Client: The target is a HypC/HybG/HupF family hydrogenase formation chaperone from Actinomycetes: MCLGMPGRVVDVLDAPRQSAIVDVDGKRREVSVSMLELAGQPGVRVGDWVVVHLGLAMTRIDETEARHLLESMRELTDLYERELSVDL

The starting design is a 64-residue minibinder: SKEYEELVRVIVKEARKLVGNDREELRSIAHAASLVVVELYHQNPNVEAIKEKIKKIVKLIVSQ

What is the site like?

Consultant: The target offers hydrophobic side chains on its strands (V51, M58) and helices (M35, L38, L69, M73, L76, Y80, L84), alongside polar H53 and several glutamates. Every structure and outcome here is predicted, and none is measured. The starting binder has no reliable pose, so its contacts cannot be assigned. Each trial changes the parent, meaning the best binder so far.

Client: Trial 1 makes R16L in helix 1 and I57K in helix 3. Is that an improvement?

Consultant: No, predicted binding regresses. Helix 1 loses a charge and helix 3 gains one, but without a dependable pose the cause is unclear.

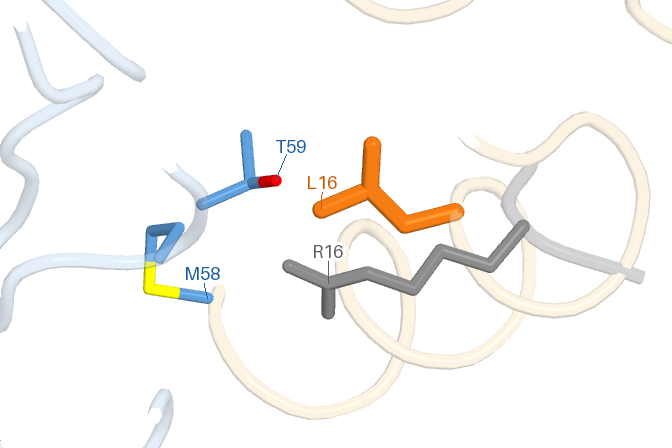
R16L is shown with the old binder laid onto the new pose, the old side chain gray, the new one orange, and target M58 and T59 blue. These views use one predicted model apiece and draw its polar contacts as dashes; a bond that most other predictions lack is treated as absent in the text.

Client: What do trial 2's S1R at the N-terminus and I57V and L60Q in helix 3 do to affinity?

Consultant: Predicted affinity holds about steady. The binder's placement remains uncertain, and the parent stays.

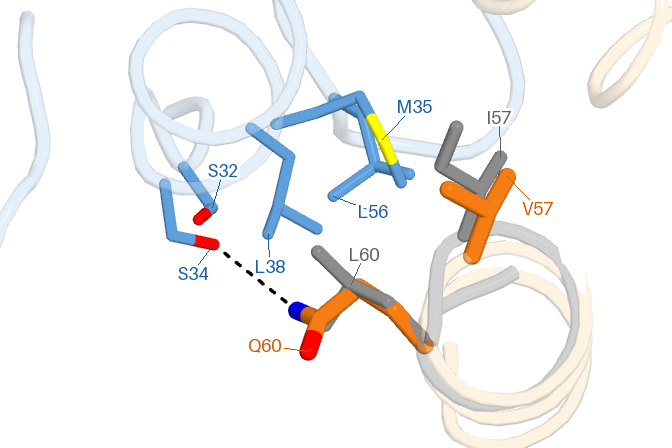
L60Q and I57V are shown with target S34, M35, L38 and L56.

Client: Is trial 3, A30V and S34W in helix 2, likely to hurt?

Consultant: Yes, it is predicted to hurt. Both changes add bulk, though no trustworthy pose shows whether crowding is responsible.

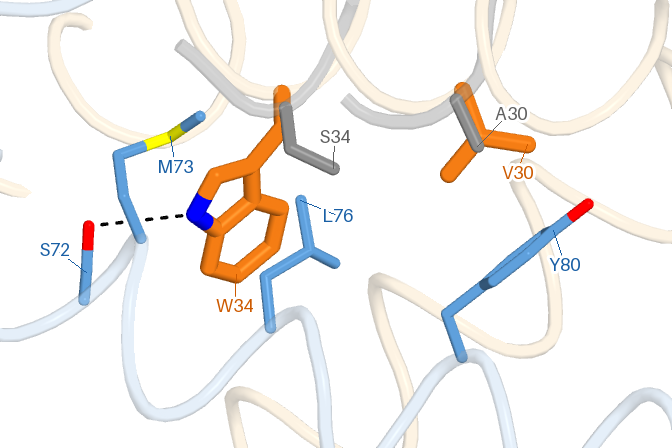
S34W and A30V are shown with target S72, M73, L76 and Y80.

Client: Imagine the parent with A30Q in helix 2 and I61A in helix 3. How does trial 4 compare?

Consultant: Its expected affinity is lower, and its pose is unresolved. Alanine removes hydrophobic surface at position 61, but either change could be responsible.

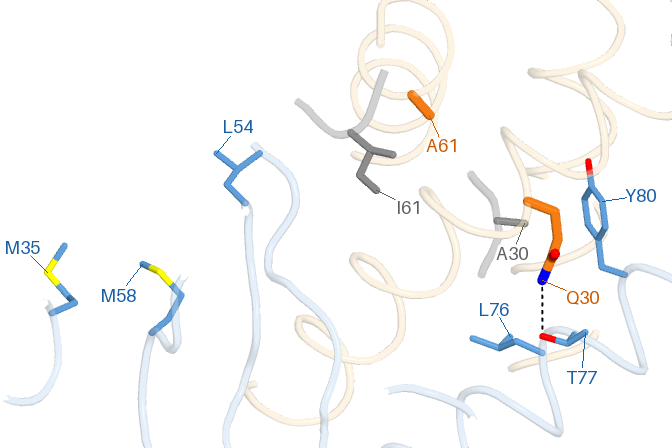
A30Q and I61A are shown with target M35, M58, L76 and Y80.

Client: Trial 5 combines S1D, Y4A in helix 1 and R27Y in helix 2. Does binding improve?

Consultant: No, it regresses in the prediction, with no reliable contacts to explain why.

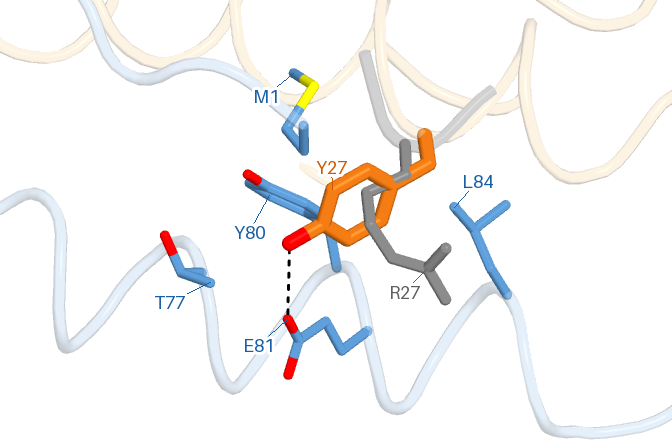
R27Y is shown with target T77, Y80, E81 and L84.

Client: What does trial 6 do, with Y4G in helix 1 and S34P and E39Y in helix 2?

Consultant: It lowers computed affinity, and no clear pose emerges. Glycine and proline both tend to destabilize helices, which may contribute.

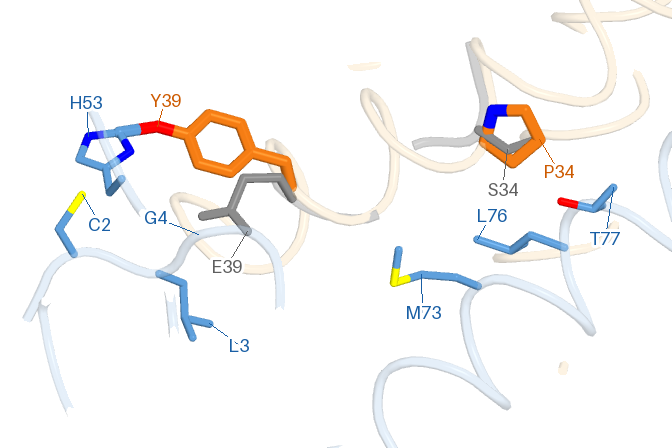
E39Y and S34P are shown with target L3, H53, M73 and L76, the old binder laid onto the new pose.

Client: Would E39N in helix 2 and K53L in helix 3 hurt in trial 7?

Consultant: No, the modelled interaction stays about the same. Removing these charges leaves the pose unsettled, and neither change is kept.

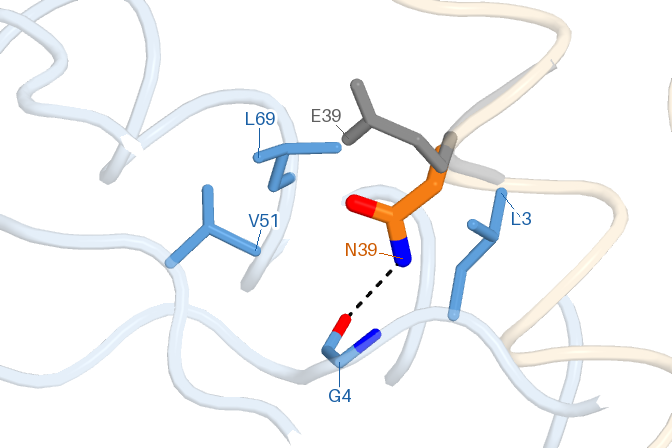
E39N is shown with target L3, G4, V51 and L69, the old binder laid onto the new pose.

Client: Suppose helix 2 takes L26Y and L35F. How does trial 8 compare with the parent?

Consultant: Predicted affinity is lower. Both leucines become aromatic, but there is no credible pose in which to judge either ring.

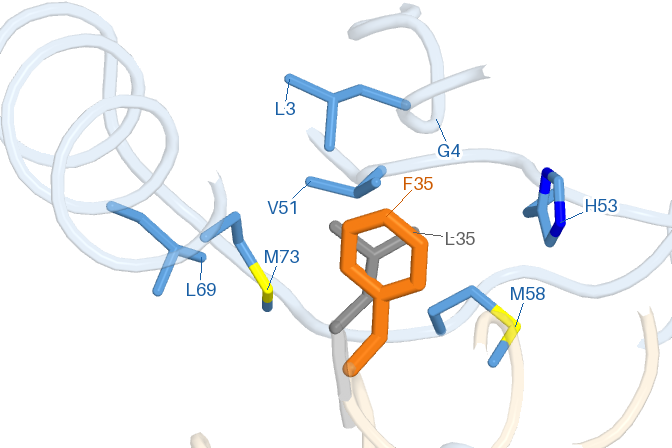
L35F is shown with target V51, H53, M58, L69 and M73.

Client: Is trial 9, L35Y in helix 2 with I57V in helix 3, an improvement?

Consultant: Yes, a large predicted improvement, and it becomes the parent. The binder now has a well-defined pose, with its Y35 against target V51, T59 and M73, and its V57 against target M35. The tyrosine plausibly anchors it between the target's strands and a helix. I57V also appears in neutral trial 2, which points toward L35Y, but neither change is tested alone. Nor does trial 8 show that the hydroxyl is essential, since phenylalanine comes there with L26Y.

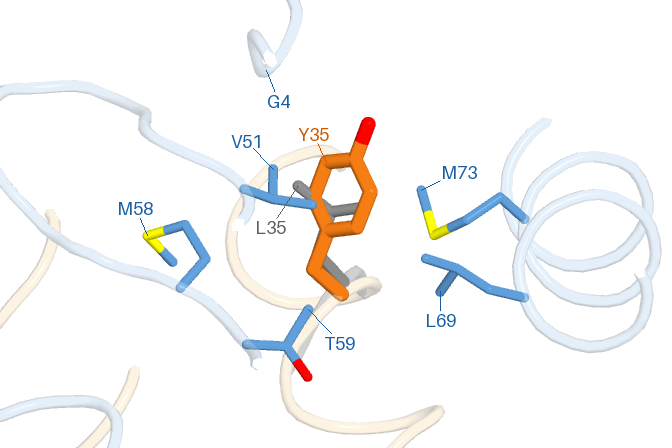
L35Y is shown with target V51, M58, T59, L69 and M73.

Client: What do Y4R, R9F and R27Y do to affinity in trial 10?

Consultant: In the parent's helix 1, Y4 rests on target S72, E75 and L76, while R9 grazes target E83. In helix 2, R27 forms a salt bridge with target E81. The changes lower predicted affinity sharply, and the pose becomes unreliable. Losing both aromatic packing and a charge pair is a plausible cause.

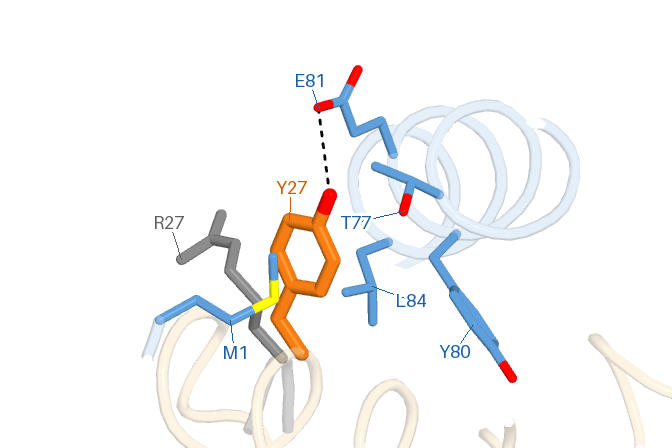
R27Y is shown with target T77, Y80, E81 and L84.

Client: Is trial 11, V38I with I61L, likely to hurt?

Consultant: Binder V38, in helix 2, sits against target L69, S72 and L76, and binder I61 meets target M35 and M58. Yes, the pair is predicted to hurt badly, leaving no dependable pose. Both changes preserve hydrophobicity, so shape may be the problem.

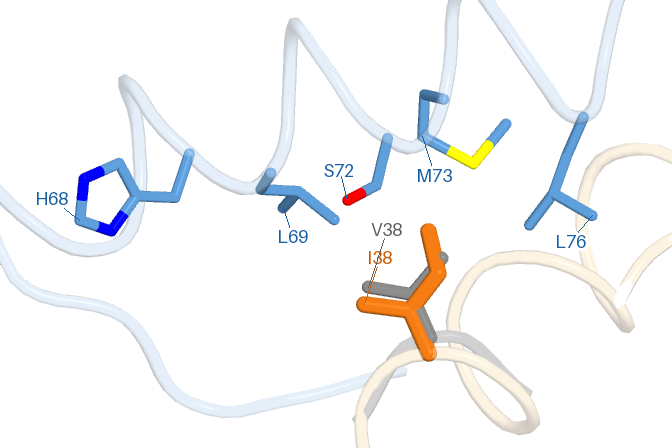
V38I is shown with target L69, S72, M73 and L76.

Client: Imagine R16K, V38T and K56T together. How does trial 12 compare?

Consultant: Binder R16 brushes target E83 and L84, V38 lies against target L69, S72 and L76, and K56 in helix 3 contacts target L38. Expected affinity is far lower, and the placement turns uncertain. Threonine may put a hydroxyl among leucines at position 38 and be too short at position 56.

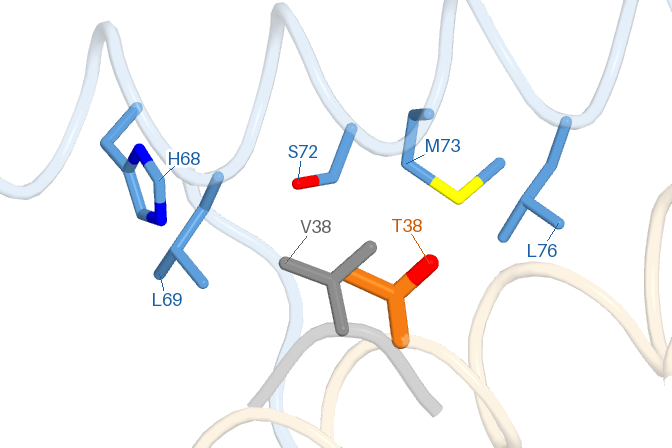
V38T is shown with target L69, S72, M73 and L76.

Client: Does trial 13, with S1F, A30P and V38E, improve binding?

Consultant: The parent's S1 makes a backbone hydrogen bond to target E75, its A30 touches target Y80, and its V38 occupies that same leucine patch. No, this is a large predicted regression, without a convincing pose. Proline could distort helix 2, and glutamate would be costly to bury.

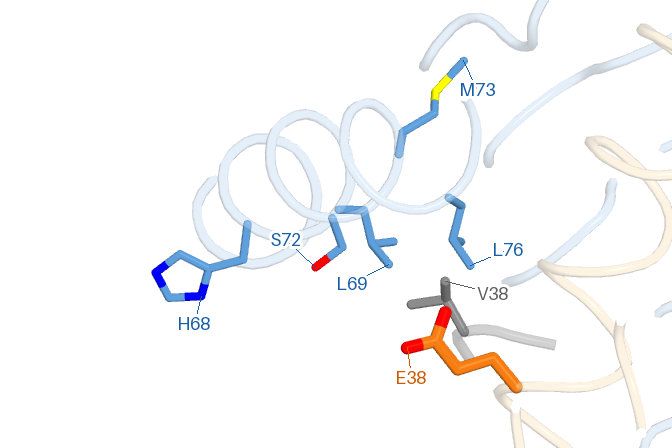
V38E is shown with target L69, S72, M73 and L76.

Client: What does V38I do alongside L60I in trial 14?

Consultant: Binder V38 meets target L69, S72 and L76, while binder L60 lies on target S34, M35 and L56. The pair lowers modelled affinity. I38 keeps the valine's partners and adds target M73, but I60 has no lasting contact. Binder Y4, A32 and Y35 also lose their packing against target S72, H53 and T59, respectively. The larger residue at position 38 may lift the binder away, although losing L60 could matter as much.

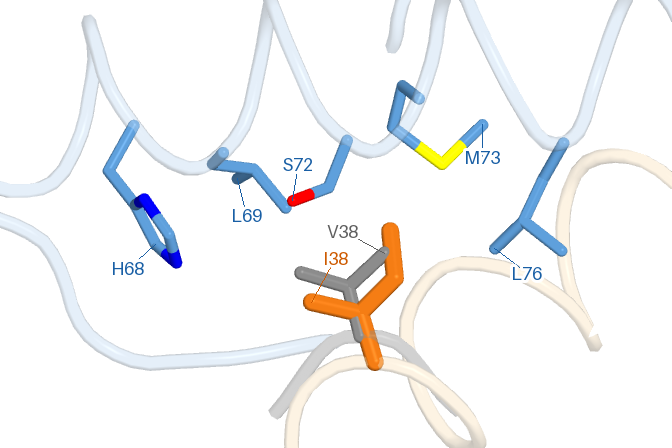
V38I is shown with target H68, L69, S72, M73 and L76.

Client: Would E3D, R9K and E39S hurt in trial 15?

Consultant: In the parent's helix 1, E3 has no persistent contact and R9 only skims target E83. In helix 2, E39 touches target Q41 but lies near the like charge of target E65. No, they are predicted to help greatly, and all three enter the parent.

D3 still makes no steady contact, K9 settles against target E83, and S39 hydrogen-bonds to target Q41 and the backbone of target A39. Binder Y35 gains a hydrogen bond to the backbone of target L3, and binder Q43 meets target G40, though binder V36 leaves target M58. Replacing repulsion with hydrogen bonds is a likely reason, but E39S is not isolated. Trials 6 and 7 also remove this charge without benefit, albeit with other changes and a parent lacking a settled pose.

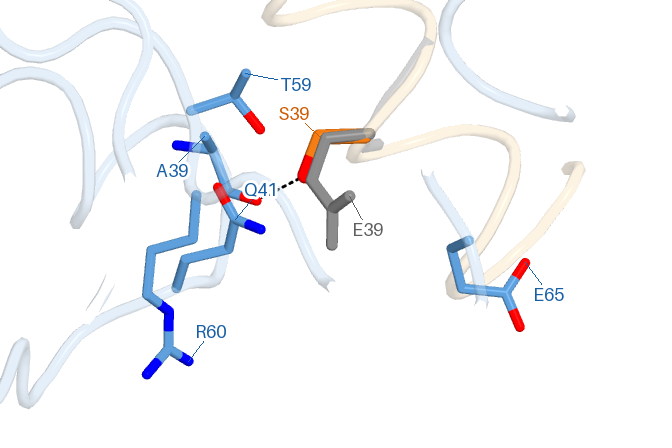
E39S is shown with target A39, Q41, T59 and E65.

Client: Picture this parent with R23V, A30V and H42R, all in helix 2. How does trial 16 compare?

Consultant: Binder R23 rests on target L84 and hydrogen-bonds to its backbone. Binder A30 touches target Y80, and binder H42 hydrogen-bonds to target E65 while leaning on target H68. Computed affinity is far lower with the changes.

V30 and R42 still reach target Y80 and H68, respectively, but V23 loses steady contact and the bond to target E65 disappears. Binder K9 leaves target E83, and S39 trades its bond to target A39 for one to target T59. The lost contacts at both ends of helix 2 probably outweigh the gains, which include a hydrogen bond from binder Y4 to target S72.

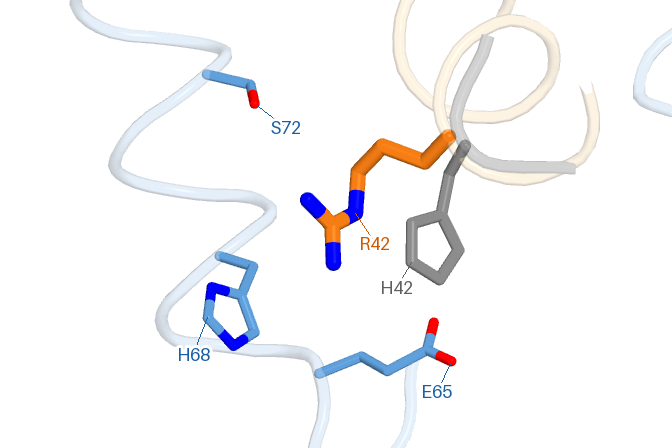
H42R is shown with target E65, H68 and S72.

Client: Is trial 17, A32G with I61L, an improvement?

Consultant: Binder A32, in helix 2, sits against target H53 and M58, and binder I61 against target M35 and M58. Yes, predicted binding improves, and both changes are kept. G32 makes only glancing contact with the alanine's partners, while L61 retains those of the isoleucine. Binder S28 gains hydrogen bonds to target H53, including through its backbone. Removing a methyl group may let helix 2 approach more closely, though the two changes cannot be separated. I61L is evidently tolerated here, which casts more suspicion on V38I in trial 11.

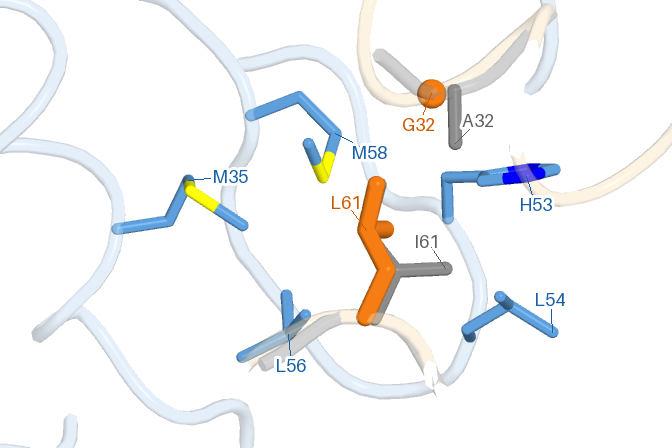
I61L and A32G are shown with target M35, H53, L54, L56 and M58.

Client: Which design is best overall?

Consultant: The one from trial 17, carrying E3D, R9K, A32G, L35Y, E39S, I57V and I61L. It has a confidently modelled interface and is predicted to bind far better than the start. Its sequence is: SKDYEELVKVIVKEARKLVGNDREELRSIAHGASYVVVSLYHQNPNVEAIKEKIKKVVKLLVSQ

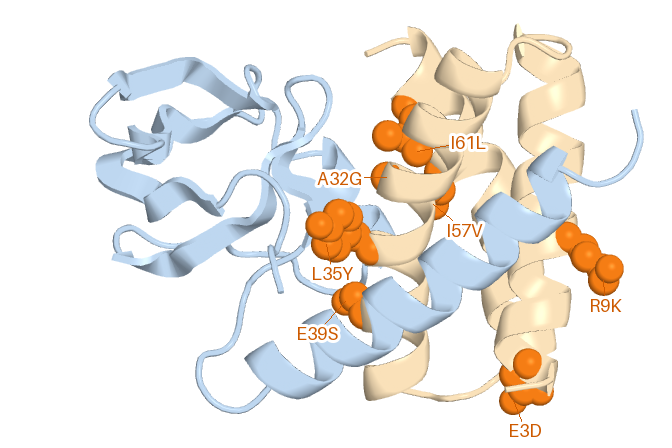
The whole final complex is shown with the target pale blue, the binder pale orange, and side chains that differ from the start as orange spheres.

Client: What does this target want from a binder?

Consultant: The predictions favor a closely fitted helix 2. Tyrosine at binder position 35 lies against target V51, M58, T59, L69 and M73, and bonds to the backbone of target L3. Valine at position 38 fits target L69, S72 and L76. Small residues seem to suit positions 32 and 39, with binder S28 bonding to target H53 and binder S39 to the backbone of target A39.

On one flank, aliphatic side chains at binder positions 57, 60 and 61 cover target M35. On the other, the binder's aromatic Y4 and compact V8 and V12 follow the target helix from S72 to L84. Arginines secure the edge, with binder R27 and R16 pairing with target E81 and D87, and binder R23 bonding to the backbone of target L84.

Because the changes come in groups, the cautions are inferences. The predictions favor avoiding larger, polar or charged replacements for binder V38, an acidic side chain near target E65, prolines in helix 2, and changes that give up the contacts of binder Y4, R23, R27 or L60.